Side-chain swaps in a minibinder against a Bacteroidota single-stranded DNA-binding protein

The target is a single-stranded DNA-binding protein from Bacteroidota, possibly one domain of it. The site consists mostly of β-strands bearing aromatic and charged side chains.

Target sequence: MANGSVNKVILIGNLGADPEVKHFENGGSLARFPLATSESYTNRNGEQVTQTEWHNVVVRGGLVDVVSKYIKKGEKVYVEGRIRTRSWQDPSSKEMRYTTEIMTDNFQMLGGRPASAPSEAQSGGYGNNTGAASSAPSTGPSFSPQAEDQEDDLPF

Starting 64-residue binder: DYYEIIEKQAKKEGIDEIEELEQIRDDLYRFKYKGKWYNAMLFPYEEDDEYDIKFVIFPDEANQ

Folding the sequences together gives this model.
Amino acid sequence: MANGSVNKVILIGNLGADPEVKHFENGGSLARFPLATSESYTNRNGEQVTQTEWHNVVVRGGLVDVVSKYIKKGEKVYVEGRIRTRSWQDPSSKEMRYTTEIMTDNFQMLGGRPASAPSEAQSGGYGNNTGAASSAPSTGPSFSPQAEDQEDDLPF
Amino acid sequence: DYYEIIEKQAKKEGIDEIEELEQIRDDLYRFKYKGKWYNAMLFPYEEDDEYDIKFVIFPDEANQ
């Protein structure tokens, strides 16, 4: 990478709620959903402690339709993106408030396997294809013939 | 902070007597309803120099 910095976030987690879609008057749209990631460790008393982080995931552009149509509460997804911290002023208290958002570059459904796979059928060994937002990354091209060792595309 | 807005939005979704409402971070609150924990996450968006304050309320199934 020659641009002098890296801003990359990779998450695997479960949706806390269905995505919410917002259409703006200027014609843009976005989708948002809360995504849980969890980490467990053993504390000094020998007790298991689970810590969950809720991420504010944002999707723009061509992925909005796919996300709103195919991703539901509780499903497990893979998200690639970058972080952005937004600020706004609280209208009543006038204090500055901050939210750290995950601006999605790519995502992939990991646990959305309808039993007999009736909607997308057998097109992927793990559910639906990536969305139509074909932005370049070769993520998830299981439709390539298996003549290639593409295990890094479909890590399972 | 946004306690009253969260209570109003919860009531519209049939969650009418919340308890233990607390702020976890600037854009995340949690509360208890009928023995279960819920999150309220602020989804801020702006249009025409205004912010719309809207919360998404969902069960905290990861911490039940």
């Amino acid at each position: 990478m020659a641009n002098g910095s890296v801003n990359k976030v990779i998450l695997i987690g479960n949706l806390g709620a269905d995505p919410e879609v917002k259409h703006f008057e200027n014609g843009g749209s976005l989708a948002r959903f809360p995504l849980a990631t969890s980490e467990s460790y053993t504390n000094r008393n020998g007790e298991q402690v689970t810590q969950t982080e809720w991420h504010n995931v944002v999707v723009r552009g061509g992925l909005v339709d796919v996300v709103s149509k195919y991703i539901k509460k509780g499903e497990k997804v893979y998200v690639e993106g970058r972080i952005r911290t937004r600020s706004w002023q609280d209208p009543s208290s006038k204090e500055m408030r901050y939210t750290t958002e995950i601006m999605t570059d790519n995502f992939q459904m990991l646990g959305g396997r309808p039993a007999s796979a009736p909607s997308e059928a057998q097109s992927g060994g793990y559910g639906n294809n990536t969305g139509a937002a074909s932005s370049a990354p070769s993520t998830g091209p299981s439709f390539s013939p298996q003549a290639e060792d593409q295990e890094d595309d479909l890590p399972f | 902070d946004y306690y009253e807005i969260i209570e109003k939005q919860a009531k519209k979704e049939g969650i009418d007597e919340i308890e233990e409402l607390e702020q976890i971070r600037d854009d995340l609150y949690r509360f208890k309803y009928k023995g279960k924990w819920y999150n309220a996450m602020l989804f801020p968006y702006e249009e025409d120099d205004e912010y719309d304050i809207k919360f998404v309320i969902f069960p905290d199934e990861a911490n039940q």

All structures and binding outcomes here are computational estimates, and none has been measured. Target residues are always marked as such; all others belong to the binder. Each step modifies the best design so far and is compared with it, and swaps carry forward only where stated.

1. Assuming the binder acquires p.Leu28Tyr and p.Glu47Gln, the complex is predicted to be about as stable as before. Tyr28, in strand 2, meets target Trp54 as leucine does. Gln47 gives up contacts with target Phe24 and Glu25, a loss perhaps offset by less charge repulsion.

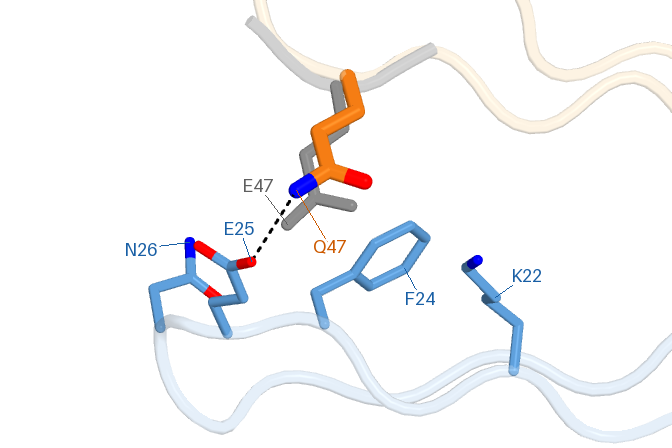
The p.Glu47Gln swap, old side chain gray and new orange, with target Lys22, Phe24 and Glu25 in blue. Each close-up shows one of several predicted models, with close polar atoms joined by dashes; some don't hold up in repeat predictions, and the text doesn't count them.

2. The pair p.Met41Glu and p.Glu47Asn, compared with the best design so far, produces far looser predicted binding. The binder cannot be placed reliably. Met41, in strand 3, normally lies against target Pro34, Trp54, His55 and Asn56, where burying a charge is probably costly.

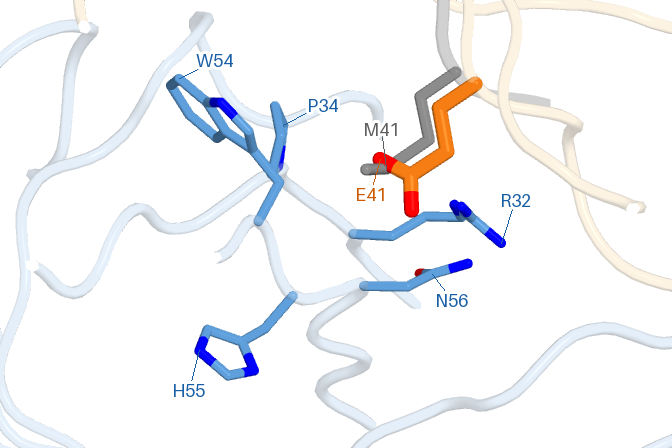
The p.Met41Glu swap with target Pro34, Trp54, His55 and Asn56.

3. With p.Tyr2Ala, p.Gln23His, p.Met41Asp and p.Phe58Ser in place, predicted binding falls sharply. No dependable complex emerges. Met41 and Phe58 both cover target Pro34 and Trp54, a nonpolar patch that short polar replacements presumably suit poorly.

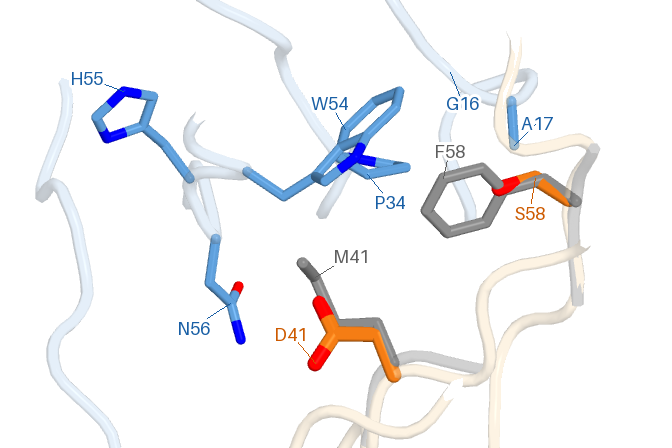
The p.Met41Asp and p.Phe58Ser swaps, overlaid on the earlier pose, with target Pro34 and Trp54.

4. Two changes are made: p.Arg25Tyr and p.Asp60Asn. The predicted outcome is a decline. Tyr25, in strand 1, loses arginine's salt bridge to target Glu53 and hydrogen bond to the target Trp54 backbone. This is a plausible cause, as Asn60 keeps its own hydrogen bond to that tryptophan.

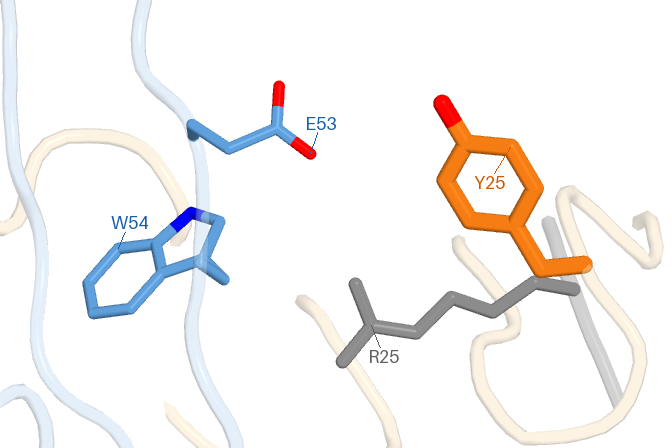
The p.Arg25Tyr swap with target Glu53 and Trp54.

5. Assuming the binder acquires p.Asp26Ile and p.Phe58Val, the complex is expected to be far less stable. Its geometry becomes uncertain. Isoleucine cannot reproduce the salt bridge from loop residue Asp26 to target Arg97, and valine probably covers less of target Gly16, Ala17, Pro34 and Trp54.

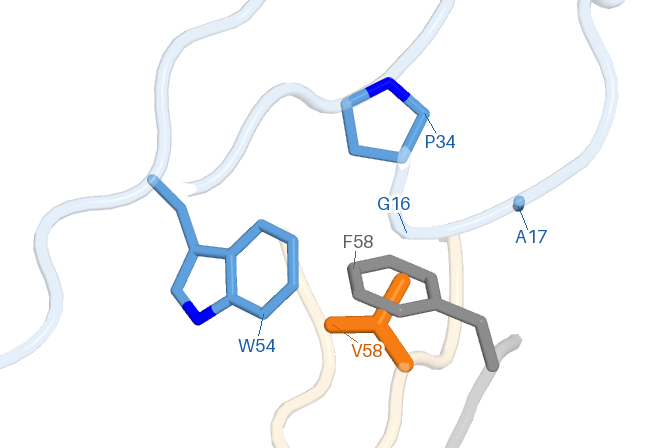
The p.Phe58Val swap with target Gly16, Ala17, Pro34 and Trp54.

6. Combining p.Leu28Lys and p.Phe58Tyr produces far looser modelled binding. Tyr58, in strand 4, keeps most of phenylalanine's contacts, and Lys28 still meets target Trp54. The contacts explain little, although a charge beside that ring may be unfavorable.

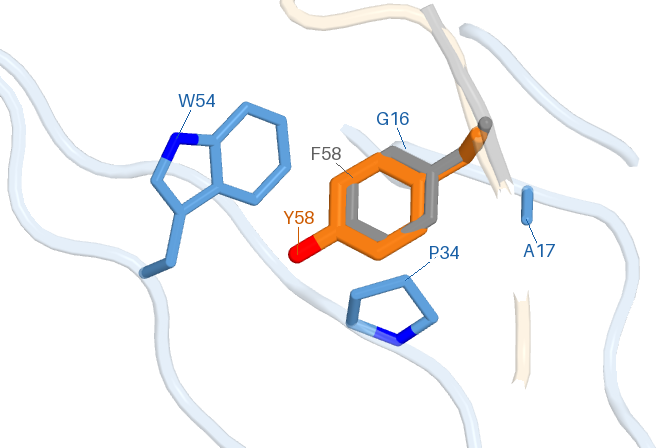
The p.Phe58Tyr swap with target Gly16, Ala17, Pro34 and Trp54.

7. With p.Tyr45Ile and p.Glu47Trp in strand 3, predicted binding stays roughly level. Position 45 leaves target Lys22 and Phe24 for target Arg86, Trp88 and Pro91, while Trp47 remains against target Phe24. Gains and losses appear to cancel.

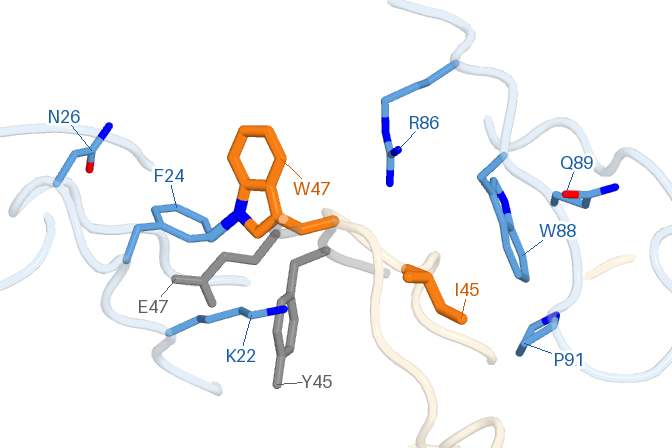
The p.Tyr45Ile and p.Glu47Trp swaps with target Lys22, Phe24, Arg86 and Trp88.

8. The binder receives p.Met41Leu and p.Lys54Ile. The computed outcome is a decline. Branched Leu41 reaches only target Pro34, losing target Trp54, His55 and Asn56, and Ile54 forfeits a salt bridge to target Glu20. Either loss could contribute.

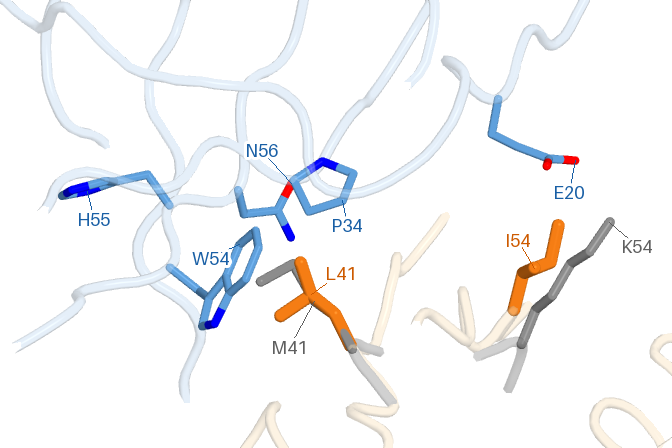
The p.Met41Leu and p.Lys54Ile swaps with target Glu20, Pro34 and Trp54.

9. Assuming the binder acquires p.Tyr45Trp and p.Phe58Tyr, the complex is predicted to be more stable. Whereas Tyr45 touches target Lys22 and Phe24, Trp45 spans target Glu20, Lys22, Leu30 and Arg32 and hydrogen-bonds to the glutamate. Tyr58 keeps phenylalanine's partners, so the broader ring at 45 is the likelier, though unproven, cause. Both swaps carry forward.

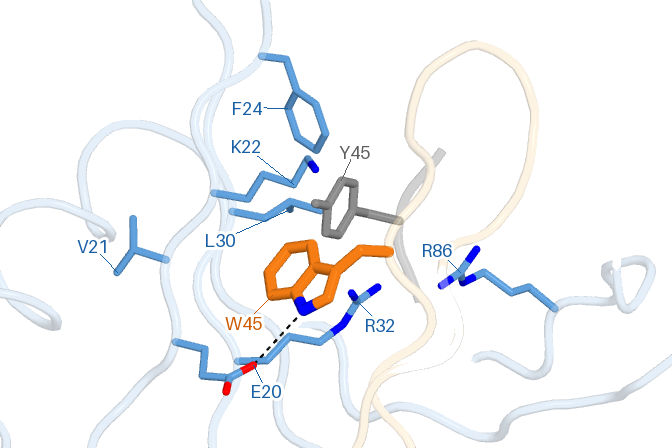
The p.Tyr45Trp swap with target Glu20, Lys22, Leu30 and Arg32.

10. The pair p.Tyr2Leu and p.Ala62Pro produces roughly equivalent predicted binding. Leu2, in the helix, loses hydrogen bonds to target Asp90 and Arg97 but reaches target Trp88. Loop residue Pro62 gains contact with target Trp54 as Leu28 loses it, suggesting an even trade.

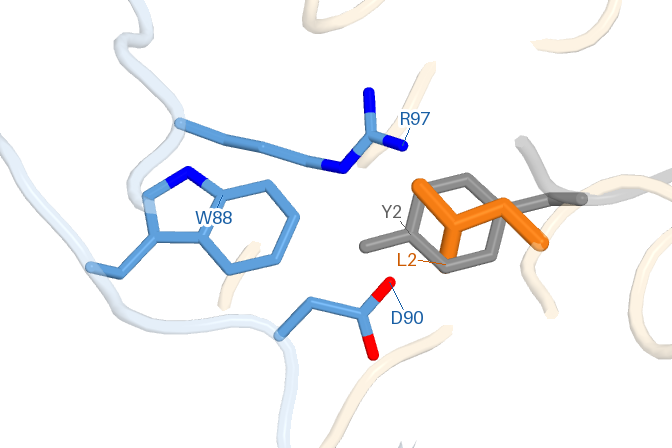
The p.Tyr2Leu swap with target Trp88, Asp90 and Arg97.

11. With p.Tyr2Trp, p.Trp45Tyr, p.Tyr58Gln and p.Asn63Tyr in place, predicted binding falls. The binder shifts, and Trp2 loses target Arg97. Tyr45 retains only target Lys22, and Gln58 only target Trp54. These losses apparently outweigh Tyr63's new contacts with target Asn14, Ala36 and Ser38.

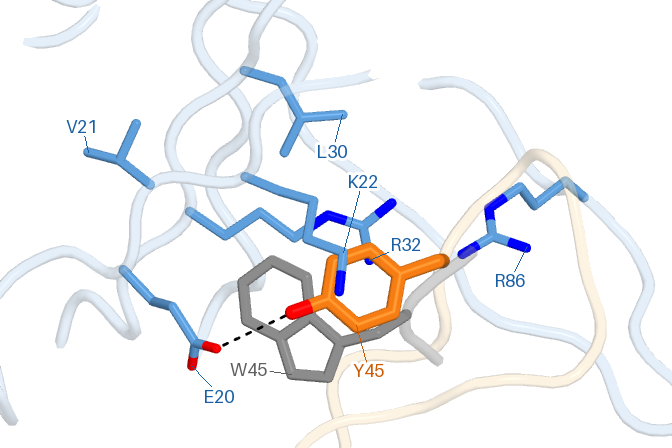
The p.Trp45Tyr swap with target Glu20, Lys22, Leu30 and Arg32.

12. Two changes are made in strand 3: p.Phe43Glu and p.Trp45Phe. The predicted outcome is a steep decline. Phe43 covers target Glu20, Arg32, Phe33, Pro34 and Asn56; Glu43 rests only on the arginine and probably repels the glutamate. Phe45 also leaves the patch that Trp45 covers, moving to target Arg86 and Trp88.

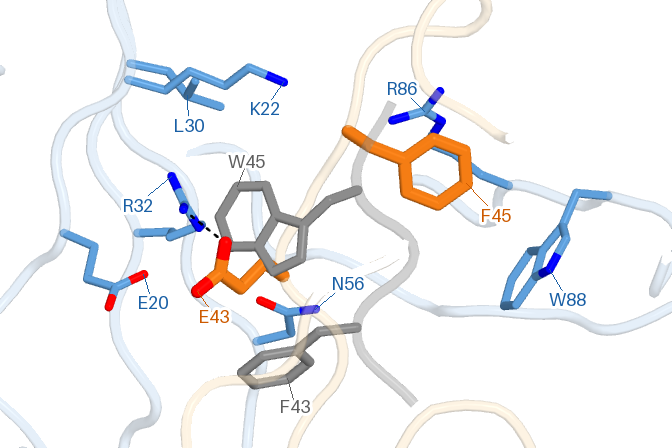
The p.Phe43Glu and p.Trp45Phe swaps with target Glu20, Arg32, Arg86 and Trp88.

13. Assuming the binder acquires p.Asp27Lys and p.Glu46Asp, the complex is expected to be far less stable. No reliable arrangement is found. Both original residues only graze the target, so their contacts do not explain this, although charge reversal might disturb the loop containing Asp26.

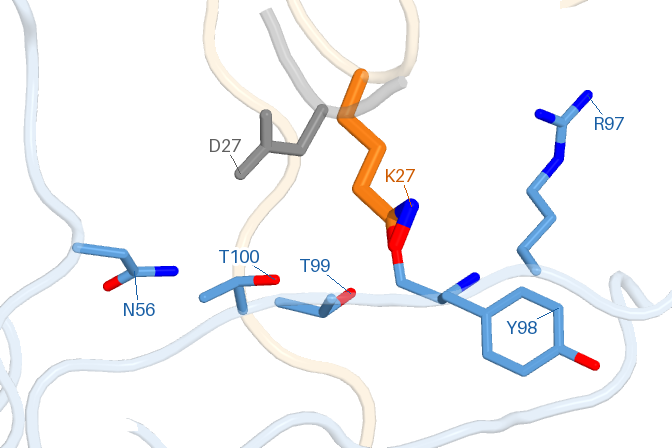
The p.Asp27Lys swap with target Asn56, Arg97, Thr99 and Thr100.

14. Combining p.Asp27His and p.Tyr51Trp produces far looser computed binding. His27, like aspartate, makes little contact. Trp51, in strand 4, stays against target Trp88 but loses tyrosine's hydrogen bond to target Arg86. Arg25 and Trp45 also lose hydrogen bonds, suggesting a wider disturbance.

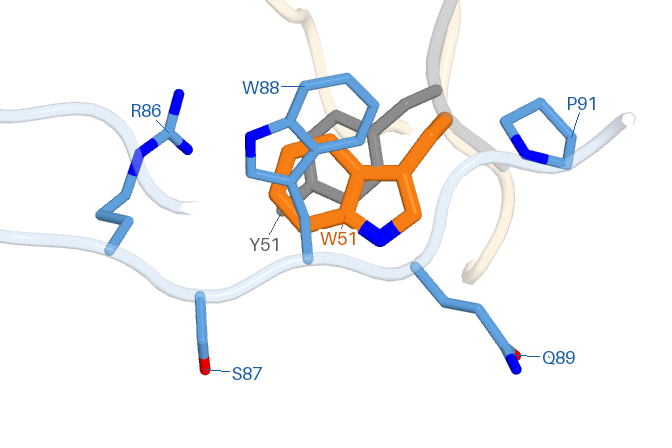
The p.Tyr51Trp swap with target Arg86 and Trp88.

15. With p.Asn39Trp and p.Tyr51Trp in place, predicted binding falls steeply. Trp39, in strand 3, settles against target Trp54, but the binder moves, separating Phe43 from target Glu20 and Trp45 from target Leu30. Trp51 again lacks the bond to target Arg86. The added bulk may not fit the earlier arrangement.

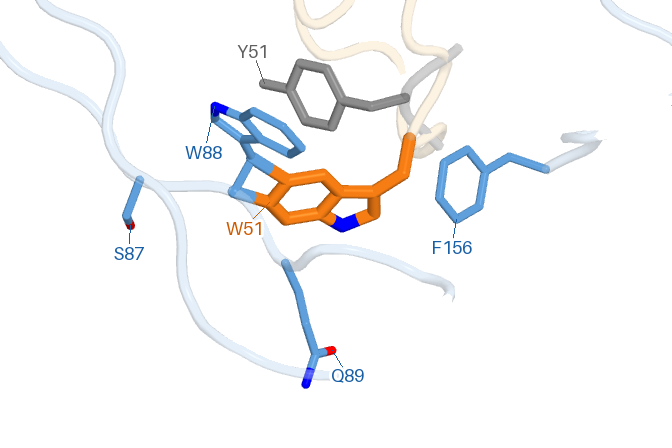
The p.Tyr51Trp swap, with the old binder overlaid on the new pose, and target Ser87, Trp88 and Gln89.

16. The binder receives p.Tyr2His, p.Asp27Glu, p.Phe43Ala and p.Asn63Ser. The modelled outcome is a large decline. Its position on the target is unresolved. Losing the broadly engaged Phe43 ring is a plausible cause, but cannot be separated from the other swaps.

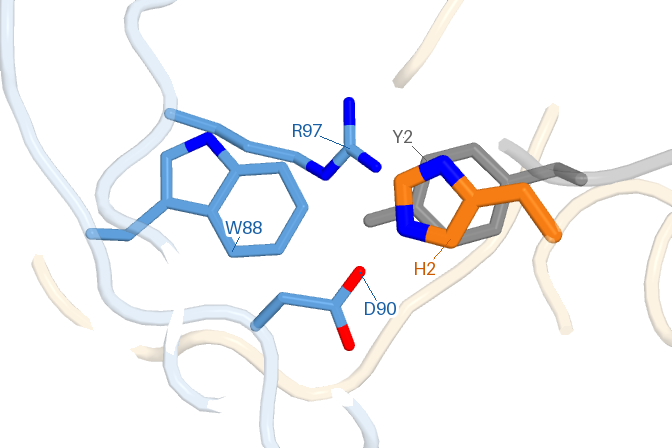
The p.Tyr2His swap with target Trp88, Asp90 and Arg97.

17. Assuming the binder acquires p.Asp1Ser, p.Tyr2Leu, p.Lys54Glu and p.Ala62Pro, the complex is predicted to be more stable. Leu2 lies against target Asp90 and Arg97, Pro62 adds target Trp54, and Asp26 regains its bonds to target Arg97 and Tyr98. Since the swaps at 2 and 62 are neutral together in step 10, Ser1 or Glu54 presumably matters. Their contacts do not show how: Ser1 only brushes target Ser92, and Glu54 sits near like-charged target Glu20. All four carry forward.

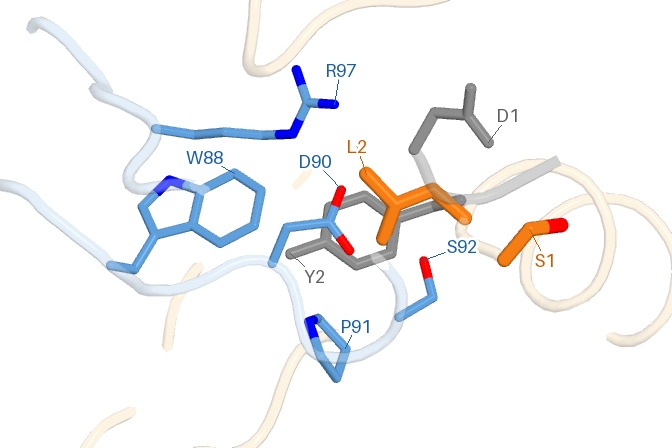
The p.Tyr2Leu and p.Asp1Ser swaps, with the old binder overlaid on the new pose, and target Asp90, Ser92 and Arg97.

18. The pair p.Gln23Met and p.Pro44Leu, compared with the best design so far, produces tighter predicted binding. Met23, like glutamine, only skims target Arg97. Leu44 keeps proline's contacts with target Arg32 and Trp88, adds packing against target Arg86 and Thr99, and forms a backbone hydrogen bond to target Arg86. Leucine's larger side chain and free backbone NH probably suit this strand. Both swaps carry forward.

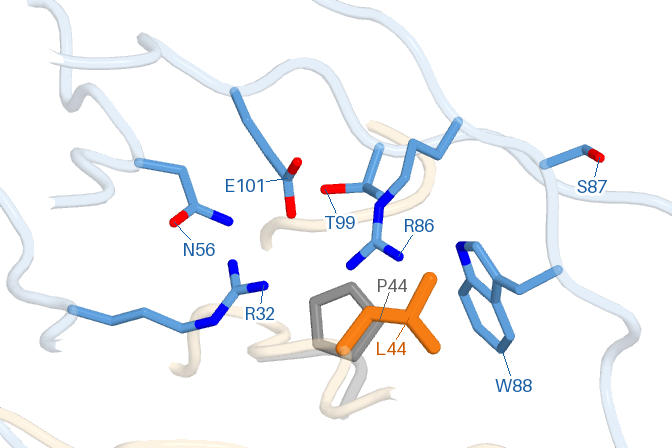
The p.Pro44Leu swap with target Arg32, Arg86, Trp88 and Thr99.

19. Two changes are made: p.Val56Thr and p.Asp60Asn. The predicted outcome is a decline. Position 56 remains peripheral, while loop residue Asn60 touches target Trp54 without aspartate's hydrogen bond. That bond survives the same swap in step 4, which also declines, so the lost charge may matter more.

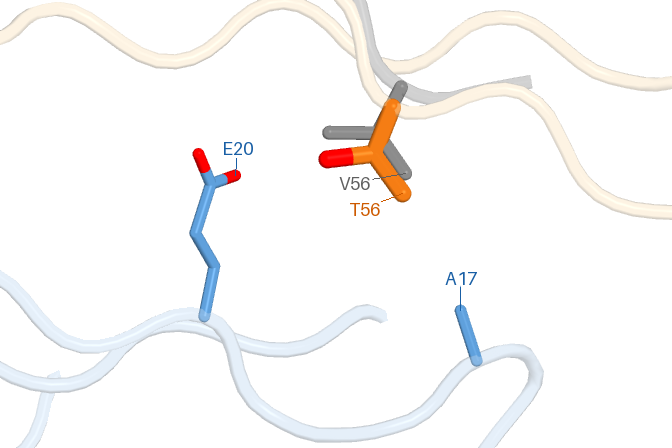
The p.Val56Thr swap with target Ala17 and Glu20.

The best design overall comes from step 18 and carries p.Asp1Ser, p.Tyr2Leu, p.Gln23Met, p.Pro44Leu, p.Tyr45Trp, p.Lys54Glu, p.Phe58Tyr and p.Ala62Pro. Its interface is modelled with confidence, and its predicted binding is far better than the starting design's.

Final sequence: SLYEIIEKQAKKEGIDEIEELEMIRDDLYRFKYKGKWYNAMLFLWEEDDEYDIEFVIYPDEPNQ

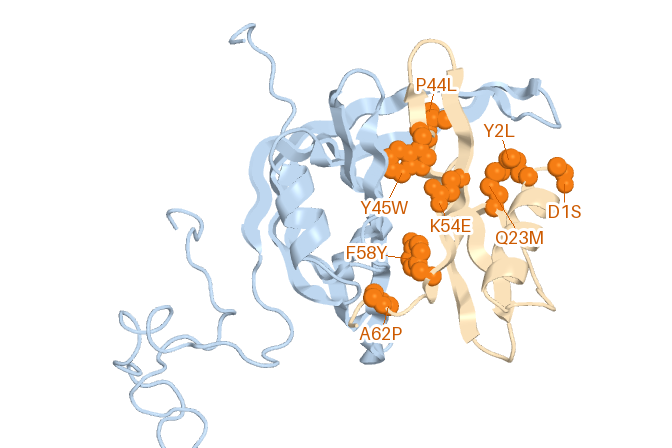
The final complex, target pale blue and binder pale orange, with side chains that differ from the start as orange spheres.

The predictions favor an interface built on a largely nonpolar strand 3: long, flexible Met41 against target Pro34 and Trp54, aromatic Phe43 and Trp45 over target Glu20 and Arg32, and Leu44 against target Arg86 and Trp88. They also favor phenylalanine or tyrosine at 58, covering target Pro34 and Trp54. Polar residues complete the site, with Arg25 and Asp60 bonding to target Trp54, Asp26 to target Arg97, and Asp27 to target Thr99. Positions 2 and 47 appear more tolerant.

The predictions disfavor acids at 41 or 43, nonaromatic residues at 58, lysine at 28, tryptophan at 51, and replacement of Arg25, Asp26, Asp27 or Asp60. Because every step combines swaps, each of these preferences remains an inference.